Side-chain substitutions in a minibinder against a glycosyl transferase

The target was a glycosyl transferase from Enterobacterales.

Target sequence: MKKISIIIPVYNVEKYIEECITSLLSQSYHNYEIIIVNDDTQDASIDKIRYLIDCNSNIKLVEKENGGLSSARNFGLKYATGEFITFVDSDDFIDKDFLKLMISAIGDADICSCGYKEVNEEGQFIRQRNNVFFATDDLFGKAIECINIIPNAWGKVYRKELFNDIKYPEGMLFEDYAVLYQLSYGKKIVFQDNALYNYRIRSGSIMRDFNNNIIDHKFIILNEIYNFLNKNKIYHKYKNNYSNAYIYHGVFVTSCIIINQTYDLSLLLKMLSKVNTEVFTLNNIMFSKSIPKSIKLYLLILKYLPSIAISLKRIQNKIKS

Starting binder sequence: MTEKEFDKEMQEVFEEFEEKVKDNPEKMKELKAEYRLNQEAAYETGMYDLMFFLFKEILKLAL

Predicted starting complex, target first:
């Protein structure tokens, strides 16, 4: 029976941690260990679950200096003894059959990924999200794109050996996107159709203000992907996937954040002056098979008429009546 | 518009066009793809008004 190590980073989650750990202890699959990584929380997060730790010999609590989510995941991996790894964020929870269905679906593959449900702070269902892929898709290429594939570290079961040489980048945003293509290279990925992971939407977690670090981190990751593809002499094979990722994550998302949070044409034009014009082309926009037509329309307006693109934020859709 | 308002408005438009294309499998597939991907883009960027507007305009042009 395959053993799973569940890694739980903990920092400032006293309201949610008991539900998280209870969902792990209620799993229909029994061959697992729980590794709780205390990232030096100052609230009652650990106190709230002390009774569960004391009563369950398969729970290991490890302590580290505060270092953030990537640091906690990397630390927890050092204590994992299972053949397989799964990450669960401490403000989330998993369905009763998560481990069972994920380990059944993974078979001899290296990674299994499932859909997830978004829940409110009270744990009530909001919506579901699923990976979108086809049997003929090159899944490494889709991991580069991260348009229709869920990039999160959670909602997946991984062979532990994938992490022998790959670590989450500490001190960087978008750490999951930065690592997914590395974990996927030369590996077999399978998908579980069920949405077995419950991701909690917290009001504070959506308060991502604009700053230059957000922009810088996305383009740093895209450059790292480019360098990875060239180092492995496969850029020619994945050129279209890279172009889709660059245009979607680099240009589209960044421009929308600038427009939404600043409404500053000068800042938008400055960002546009820095984009790679060999990638951000009419041809790459128009013939992309991954970018939806509505986003292509926006990108064409952005490319040729950026002052009109920023004005689109002010369009109120009150004419539907 | 709020995320809640966006969800409602997107669903209403989706259902309207779903009825219009119910007998055309190719257009139904296109409608479902645009709906899902526009929603995901809106949630990622916070640009609910823009994504809803673009979704409506593409459906008018394509359908």
């Amino acid at each position: 029976m395959k053993k799973i190590s569940i890694i739980i980073p903990v920092y400032n989650v006293e309201k949610y941690i008991e539900e998280c750990i209870t969902s792990l202890l209620s799993q229909s699959y029994h061959n697992y260990e729980i590794i709780i990584v205390n990232d030096d929380t100052q609230d009652a997060s650990i106190d709230k679950i002390r009774y569960l730790i004391d009563c369950n010999s398969n729970i290991k609590l490890v302590e580290k200096e505060n270092g953030g989510l990537s640091s906690a995941r990397n630390f927890g991996l050092k204590y994992a003894t299972g053949e397989f790894i799964t990450f669960v964020d401490s403000d989330d929870f998993i369905d009763k059959d998560f481990l069972k269905l994920m380990i059944s679906a993974i078979g001899d593959a290296d990674i299994c990924s499932c859909g997830y449900k978004e829940v409110n702070e009270e744990g009530q269902f909001i919506r579901q999200r699923n990976n979108v892929f086809f049997a003929t898709d090159d899944l490494f290429g889709k991991a580069i794109e991260c348009i229709n594939i869920i990039p999160n570290a959670w909602g997946k079961v991984y062979r532990k050996e994938l992490f022998n040489d790959i670590k989450y980048p500490e001190g960087m945003l978008f750490e999951d996107y930065a690592v997914l293509y590395q974990l996927s290279y030369g590996k077999k990925i399978v998908f579980q159709d069920n949405a077995l992971y419950n991701y909690r939407i917290r009001s504070g977690s959506i308060m991502r203000d604009f700053n230059n670090n957000i922009i810088d981190h996305k383009f740093i990751i895209l450059n790292e992907i480019y360098n990875f593809l060239n180092k492995n002499k496969i850029y020619h094979k994945y050129k279209n996937n890279y172009s889709n990722a660059y245009i979607y994550h680099g240009v589209f998302v960044t421009s929308c954040i600038i427009i939404n949070q600043t409404y500053d044409l000068s800042l938008l034009l400055k960002m546009l002056s820095k984009v790679n014009t060999e990638v951000f082309t009419l041809n790459n926009i128009m013939f992309s098979k991954s970018i939806p037509k509505s986003i292509k329309l926006y990108l064409l307006i952005l490319k040729y008429l950026p002052s009109i693109a920023i004005s689109l934020k002010r369009i109120q859709n009150k004419i539907k009546s | 518009m709020t995320e809640k308002e966006f969800d409602k408005e997107m669903q209403e438009v989706f259902e309207e066009f779903e009825e219009k294309v119910k007998d055309n499998p190719e257009k139904m597939k296109e409608l479902k793809a645009e709906y899902r991907l526009n929603q995901e883009a809106a949630y990622e960027t916070g640009m609910y008004d823009l994504m809803f507007f673009l979704f409506k305009e593409i459906l008018k042009l394509a359908l």

All structures and binding effects described here were predicted by computation rather than measured.

Design 1. The binder first received D7W/E34Y. Its Asp7 had formed a salt bridge with target Arg127, while Glu34 lay against target Pro292 and hydrogen-bonded to Lys293 and Ser294. The pair was predicted to weaken binding greatly. The binder docked differently, with Trp7 making no lasting contact and Tyr34 meeting target Met286 and Leu300. Either bulky ring may have disfavored the original arrangement.

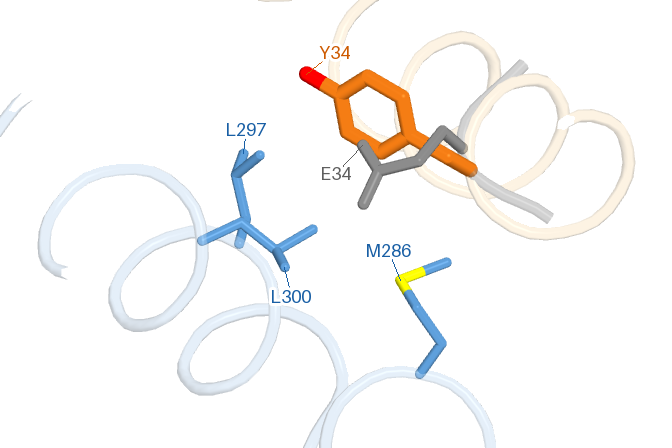
E34Y near target Met286, Leu297 and Leu300, with the old binder overlaid on the new pose (old side chain gray, new orange, target residues blue). Each close-up shows one of several predicted models, with close polar atoms joined by dashes; a bond that most other predictions lack is treated as absent in the text.

Design 2. A33M lengthened a binder residue that had no consistent target contact. Predicted affinity was essentially unchanged, and the starting sequence remained the baseline. Met33 reached target Pro292, but contacts lost elsewhere may have offset this gain.

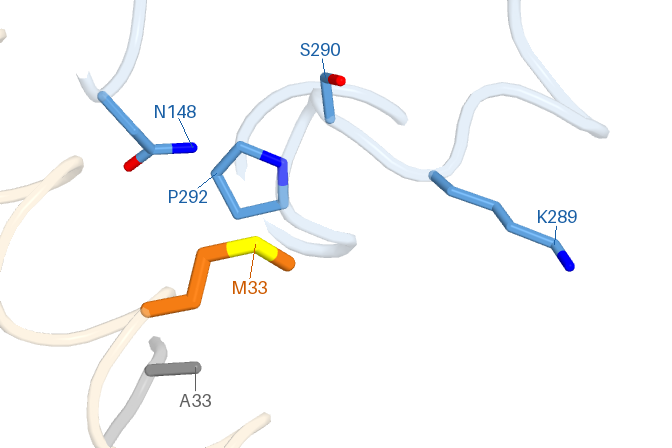
A33M with target Asn148, Lys289, Ser290 and Pro292.

Design 3. M47A shortened a residue in the loop between binder helices 2 and 3, where methionine had touched target Cys256, Ile259, Asn260 and Lys313. The substitution was expected to enhance affinity and entered the baseline. Ala47 touched only target Asn260, but the backbone of binder Gly46 gained a hydrogen bond to that same residue. A small side chain probably let the loop settle against the target helix.

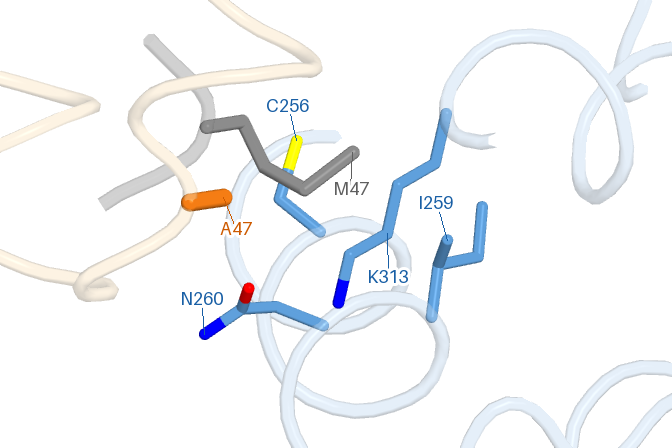
M47A beside target Cys256, Ile259, Asn260 and Lys313.

Design 4. E3A/M51F/L54Y altered binder helices 1 and 3. Glu3 had grazed target Arg127, Met51 had rested on target Phe252 and Cys256, and Leu54 on target Tyr298. This design was far inferior by the score. No reliable binding arrangement emerged; the two aromatic rings may have crowded the helix 3 face, although neither was tested alone.

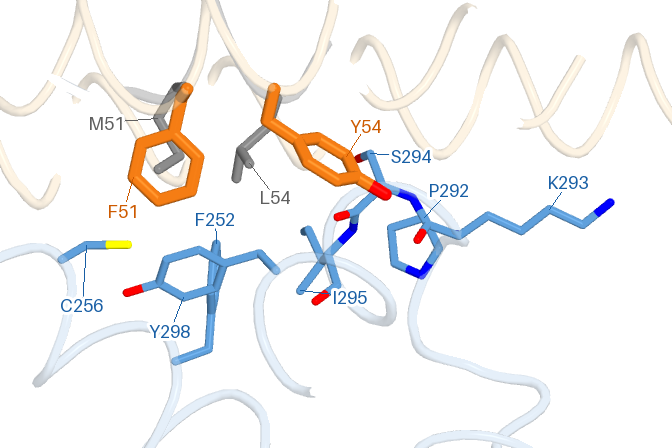
L54Y/M51F overlaid on the baseline pose, near target Phe252, Cys256, Ser294 and Tyr298.

Design 5. E34G/Y43E changed binder helix 2, where Glu34 had hydrogen-bonded to target Lys293 and Ser294, and Tyr43 to target Arg127. By the score it was about level with the baseline, which was retained. Gly34 only brushed target Pro292, whereas Glu43 formed salt bridges with target Arg127 and Arg129, close to the like-charged Glu118. Gains and losses may have cancelled.

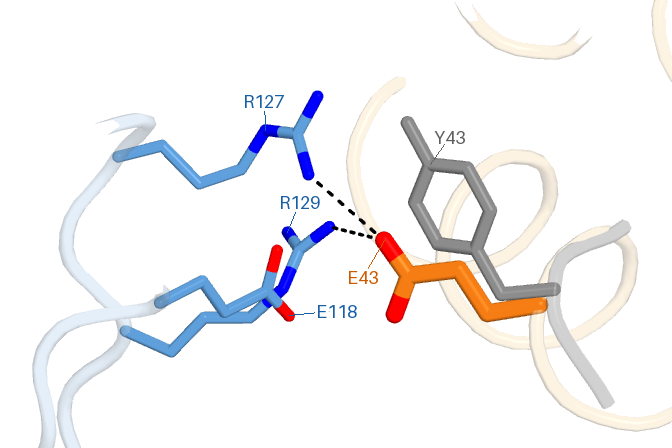
Y43E among target Glu118, Arg127 and Arg129.

Design 6. In A33M/N38L/Y43R, all three positions lay on helix 2. Ala33 had lacked a stable partner, Asn38 had hydrogen-bonded to target Ser294, and Tyr43 to target Arg127. Predicted to strengthen binding, the combination became the baseline. Met33 contacted target Pro292, Leu38 met target Ile295, and Arg43 paired with target Glu118 despite the nearby Arg127 and Arg129. Because A33M alone had been neutral, the nonpolar contact of Leu38 or the new salt bridge plausibly helped, but their contributions could not be separated.

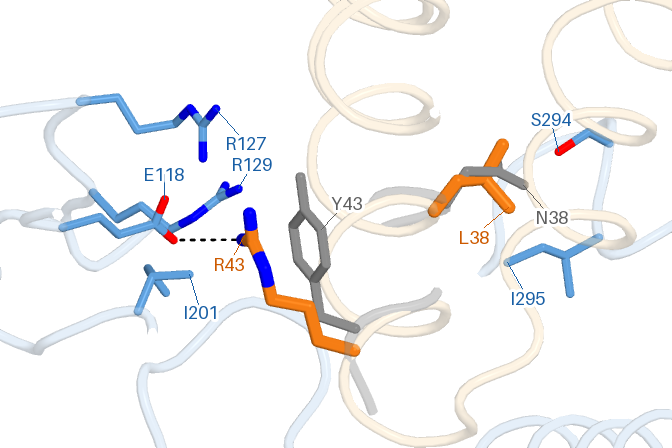
Y43R/N38L with target Glu118, Arg127, Arg129, Ile201, Ser294 and Ile295.

Design 7. Next came E34Y/E44M/M51W. Binder Glu34 had engaged target Pro292 through Ser294; Glu44 had touched target Phe174 and Val253 and formed a salt bridge with Lys218; Met51 had lain on target Phe252 and Cys256. The substitutions were expected to reduce affinity sharply. The binder could not be placed with confidence. Excess bulk was a possible cause, since designs 1 and 4 had also put rings at position 34 or 51.

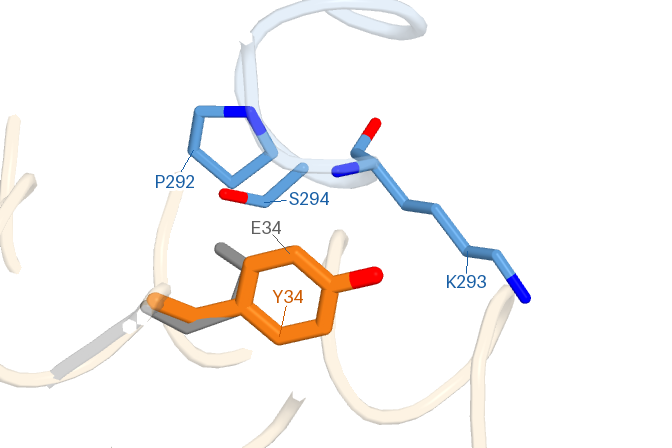
E34Y superimposed on the baseline pose, beside target Pro292, Lys293 and Ser294.

Design 8. E5L/E40K/E44A replaced three binder glutamates that had formed salt bridges with target Lys320, Arg129 and Lys218, respectively. Binding was predicted to weaken greatly, and no dependable complex was obtained. Removing three negative charges while placing a lysine near target Arg129 may have made the binder a poor match for these basic residues.

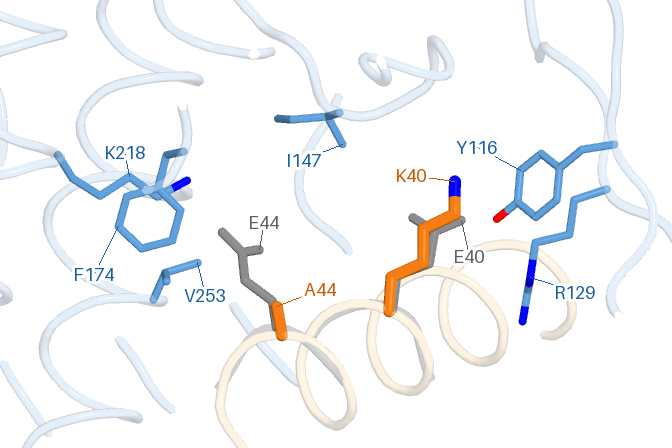
E44A/E40K overlaid on the baseline pose, near target Arg129, Phe174, Lys218 and Val253.

Design 9. F52L exchanged a helix 3 ring that had leaned on target Gln316 for a smaller nonpolar side chain. Expected affinity hardly moved, and the baseline kept Phe52. Leucine made the same contact, suggesting that aromaticity was unnecessary there.

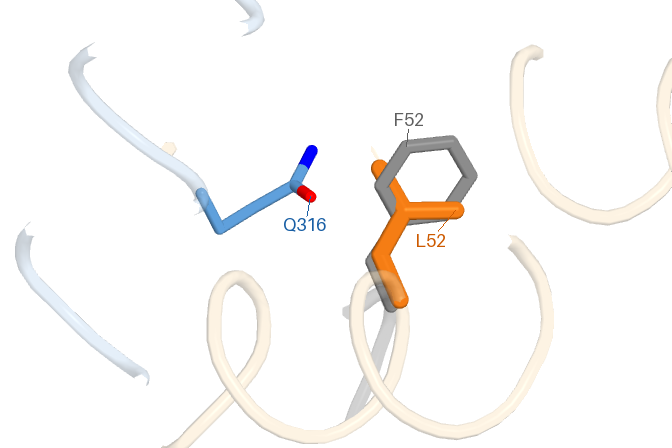
F52L next to target Gln316.

Design 10. E40M/A47L replaced binder Glu40, the salt-bridge partner of target Arg129, and Ala47, which had touched target Asn260. The result was far inferior by the score. Without a trustworthy pose, new contacts could not be assigned. Leucine may have been too large for the loop site, although E40M could also have contributed.

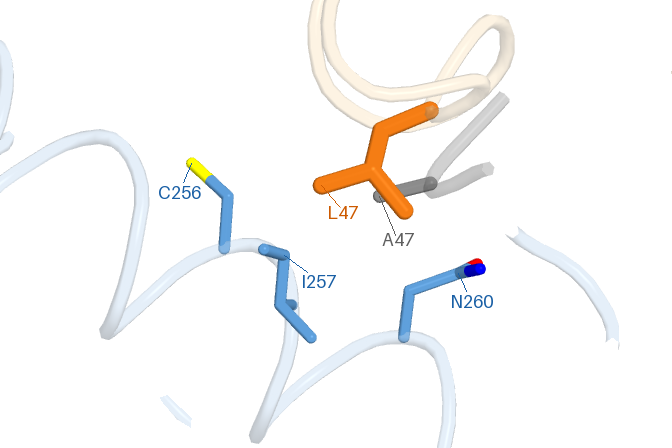
A47L with target Cys256, Ile257 and Asn260.

Design 11. A47V changed only the loop alanine beside target Asn260. This single substitution was expected to reduce affinity greatly. Val47 touched both Cys256 and Asn260 of the target, but binder Gly46 lost its backbone hydrogen bond. Valine branches close to the main chain and probably hindered the loop's fit, at a cost the added contact did not repay.

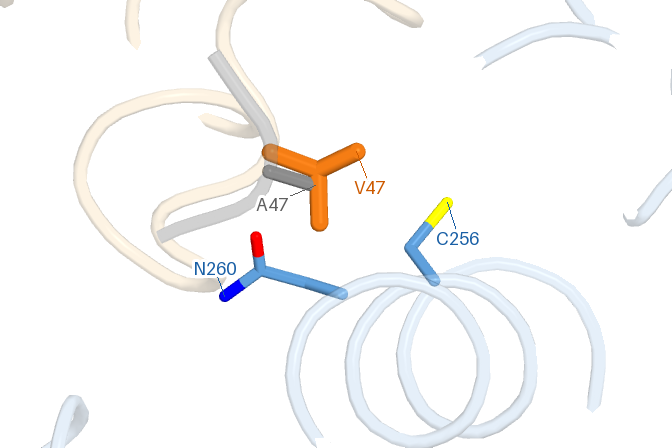
A47V beside target Cys256 and Asn260.

Design 12. K29V/R36K/A47K spanned helix 2 and the loop. Binder Lys29 had made no persistent contact, Arg36 had hydrogen-bonded to target Asn148, and Ala47 had abutted target Asn260. A large weakening of binding was predicted, with the binder's placement left uncertain. A long side chain at position 47 was again a plausible cause, as was the loss of Arg36.

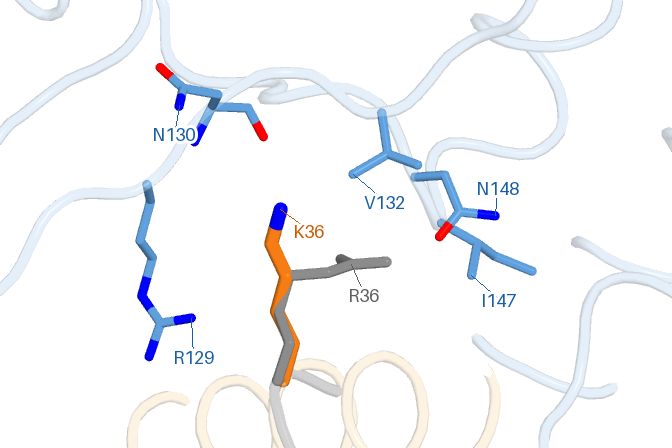
R36K superimposed on the baseline pose, near target Arg129, Val132 and Asn148.

Design 13. E40V/E44D altered the binder glutamates paired with target Arg129 and Lys218. Predicted binding stayed about the same, and the substitutions were not adopted. Val40 lay against target Arg129, while the shorter Asp44 had no regular partner. Neither salt bridge appeared indispensable, though new contacts from Met33 to target Ser290 and from Arg36 to target Val132 may have compensated.

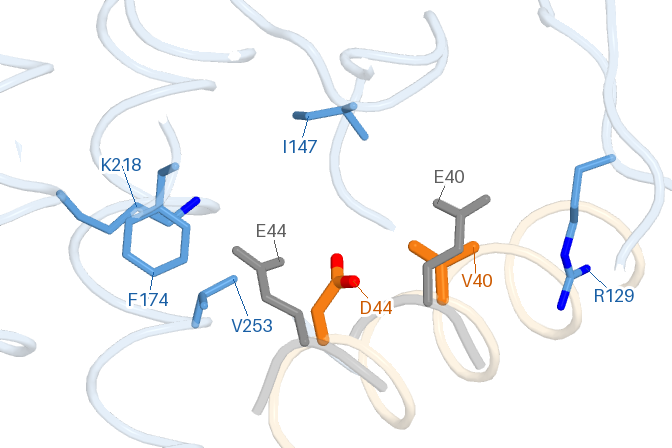
E44D/E40V with target Arg129, Ile147, Phe174, Lys218 and Val253.

Design 14. A47M put the original methionine in place of the alanine touching target Asn260. The design was inferior by the score, so alanine stayed. Met47 regained target Cys256, Ile259 and Lys313, but the Gly46 backbone hydrogen bond to target Asn260 disappeared, and binder Thr45 formed one instead. This supported the inference that the loop's fit mattered more than the reach of its side chain.

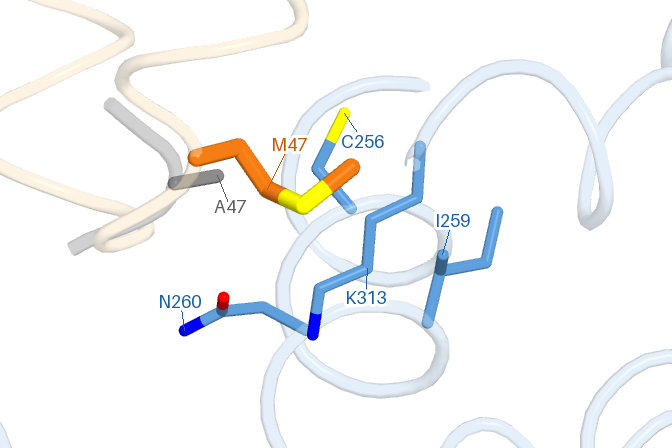
A47M among target Cys256, Ile259, Asn260 and Lys313.

Design 15. L37I/Q39T modified helix 2, where Leu37 had contacted target Ile147 and Pro292, and Gln39 had hydrogen-bonded to target Arg129. The pair was expected to enhance affinity and was carried forward. Ile37 kept those contacts and added target Tyr248. Thr39 rested on target Arg127 and bonded to Arg129 through both side chain and backbone. Binder Tyr35 and the Arg36 backbone also gained hydrogen bonds to these arginines. The helix probably sat more snugly, though neither substitution could be credited alone.

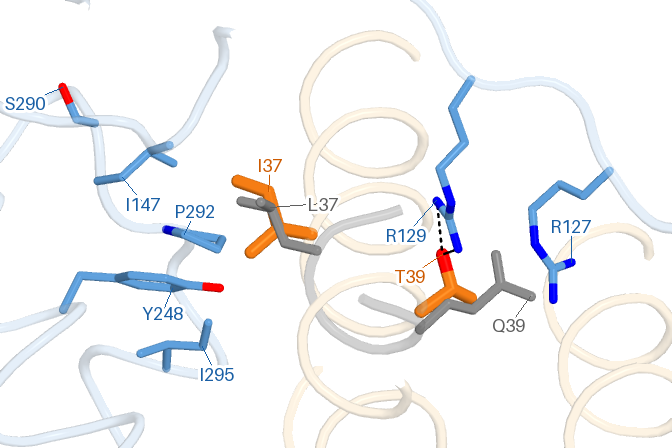
L37I/Q39T near target Arg127, Arg129, Ile147, Tyr248 and Pro292.

Design 15 was the best overall. It carried A33M/L37I/N38L/Q39T/Y43R/M47A, was far superior to the starting binder by the score, and had a confidently predicted interface.

Final binder sequence: MTEKEFDKEMQEVFEEFEEKVKDNPEKMKELKMEYRILTEAARETGAYDLMFFLFKEILKLAL

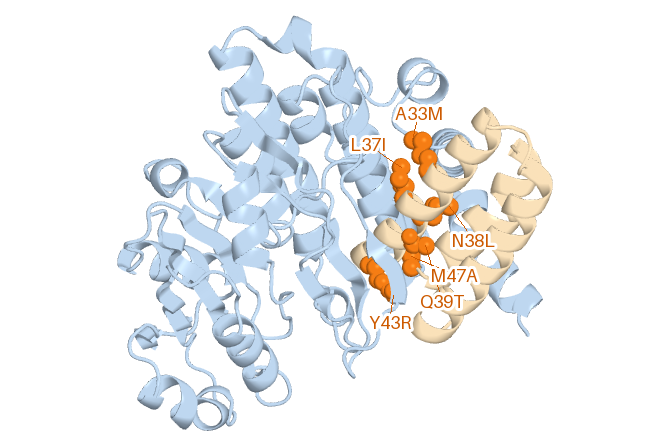
The final complex, with the target pale blue, the binder pale orange and side chains that differ from the start as orange spheres.

The predictions favored an interface carried by binder helices 2 and 3 and the loop between them. The clearest preference was for alanine at position 47, which accompanied the Gly46 backbone bond to target Asn260. On helix 2, nonpolar Met33, Ile37 and Leu38 covered target Pro292, Ile147, Tyr248 and Ile295, while polar Thr39 and basic Arg43 engaged target Arg129 and Glu118; these were favored as combinations. Binder Glu34 supplied hydrogen bonds to target Lys293 and Ser294, and aliphatic Met51 and Leu54 covered target Phe252, Cys256 and Tyr298. Position 52 accepted phenylalanine or leucine.

The predictions argued against branched or long side chains at binder position 47. Less certainly, because the substitutions came in groups, they also disfavored aromatic rings at positions 34, 51 and 54, and removing the acidic side chains at positions 5, 40 and 44 together.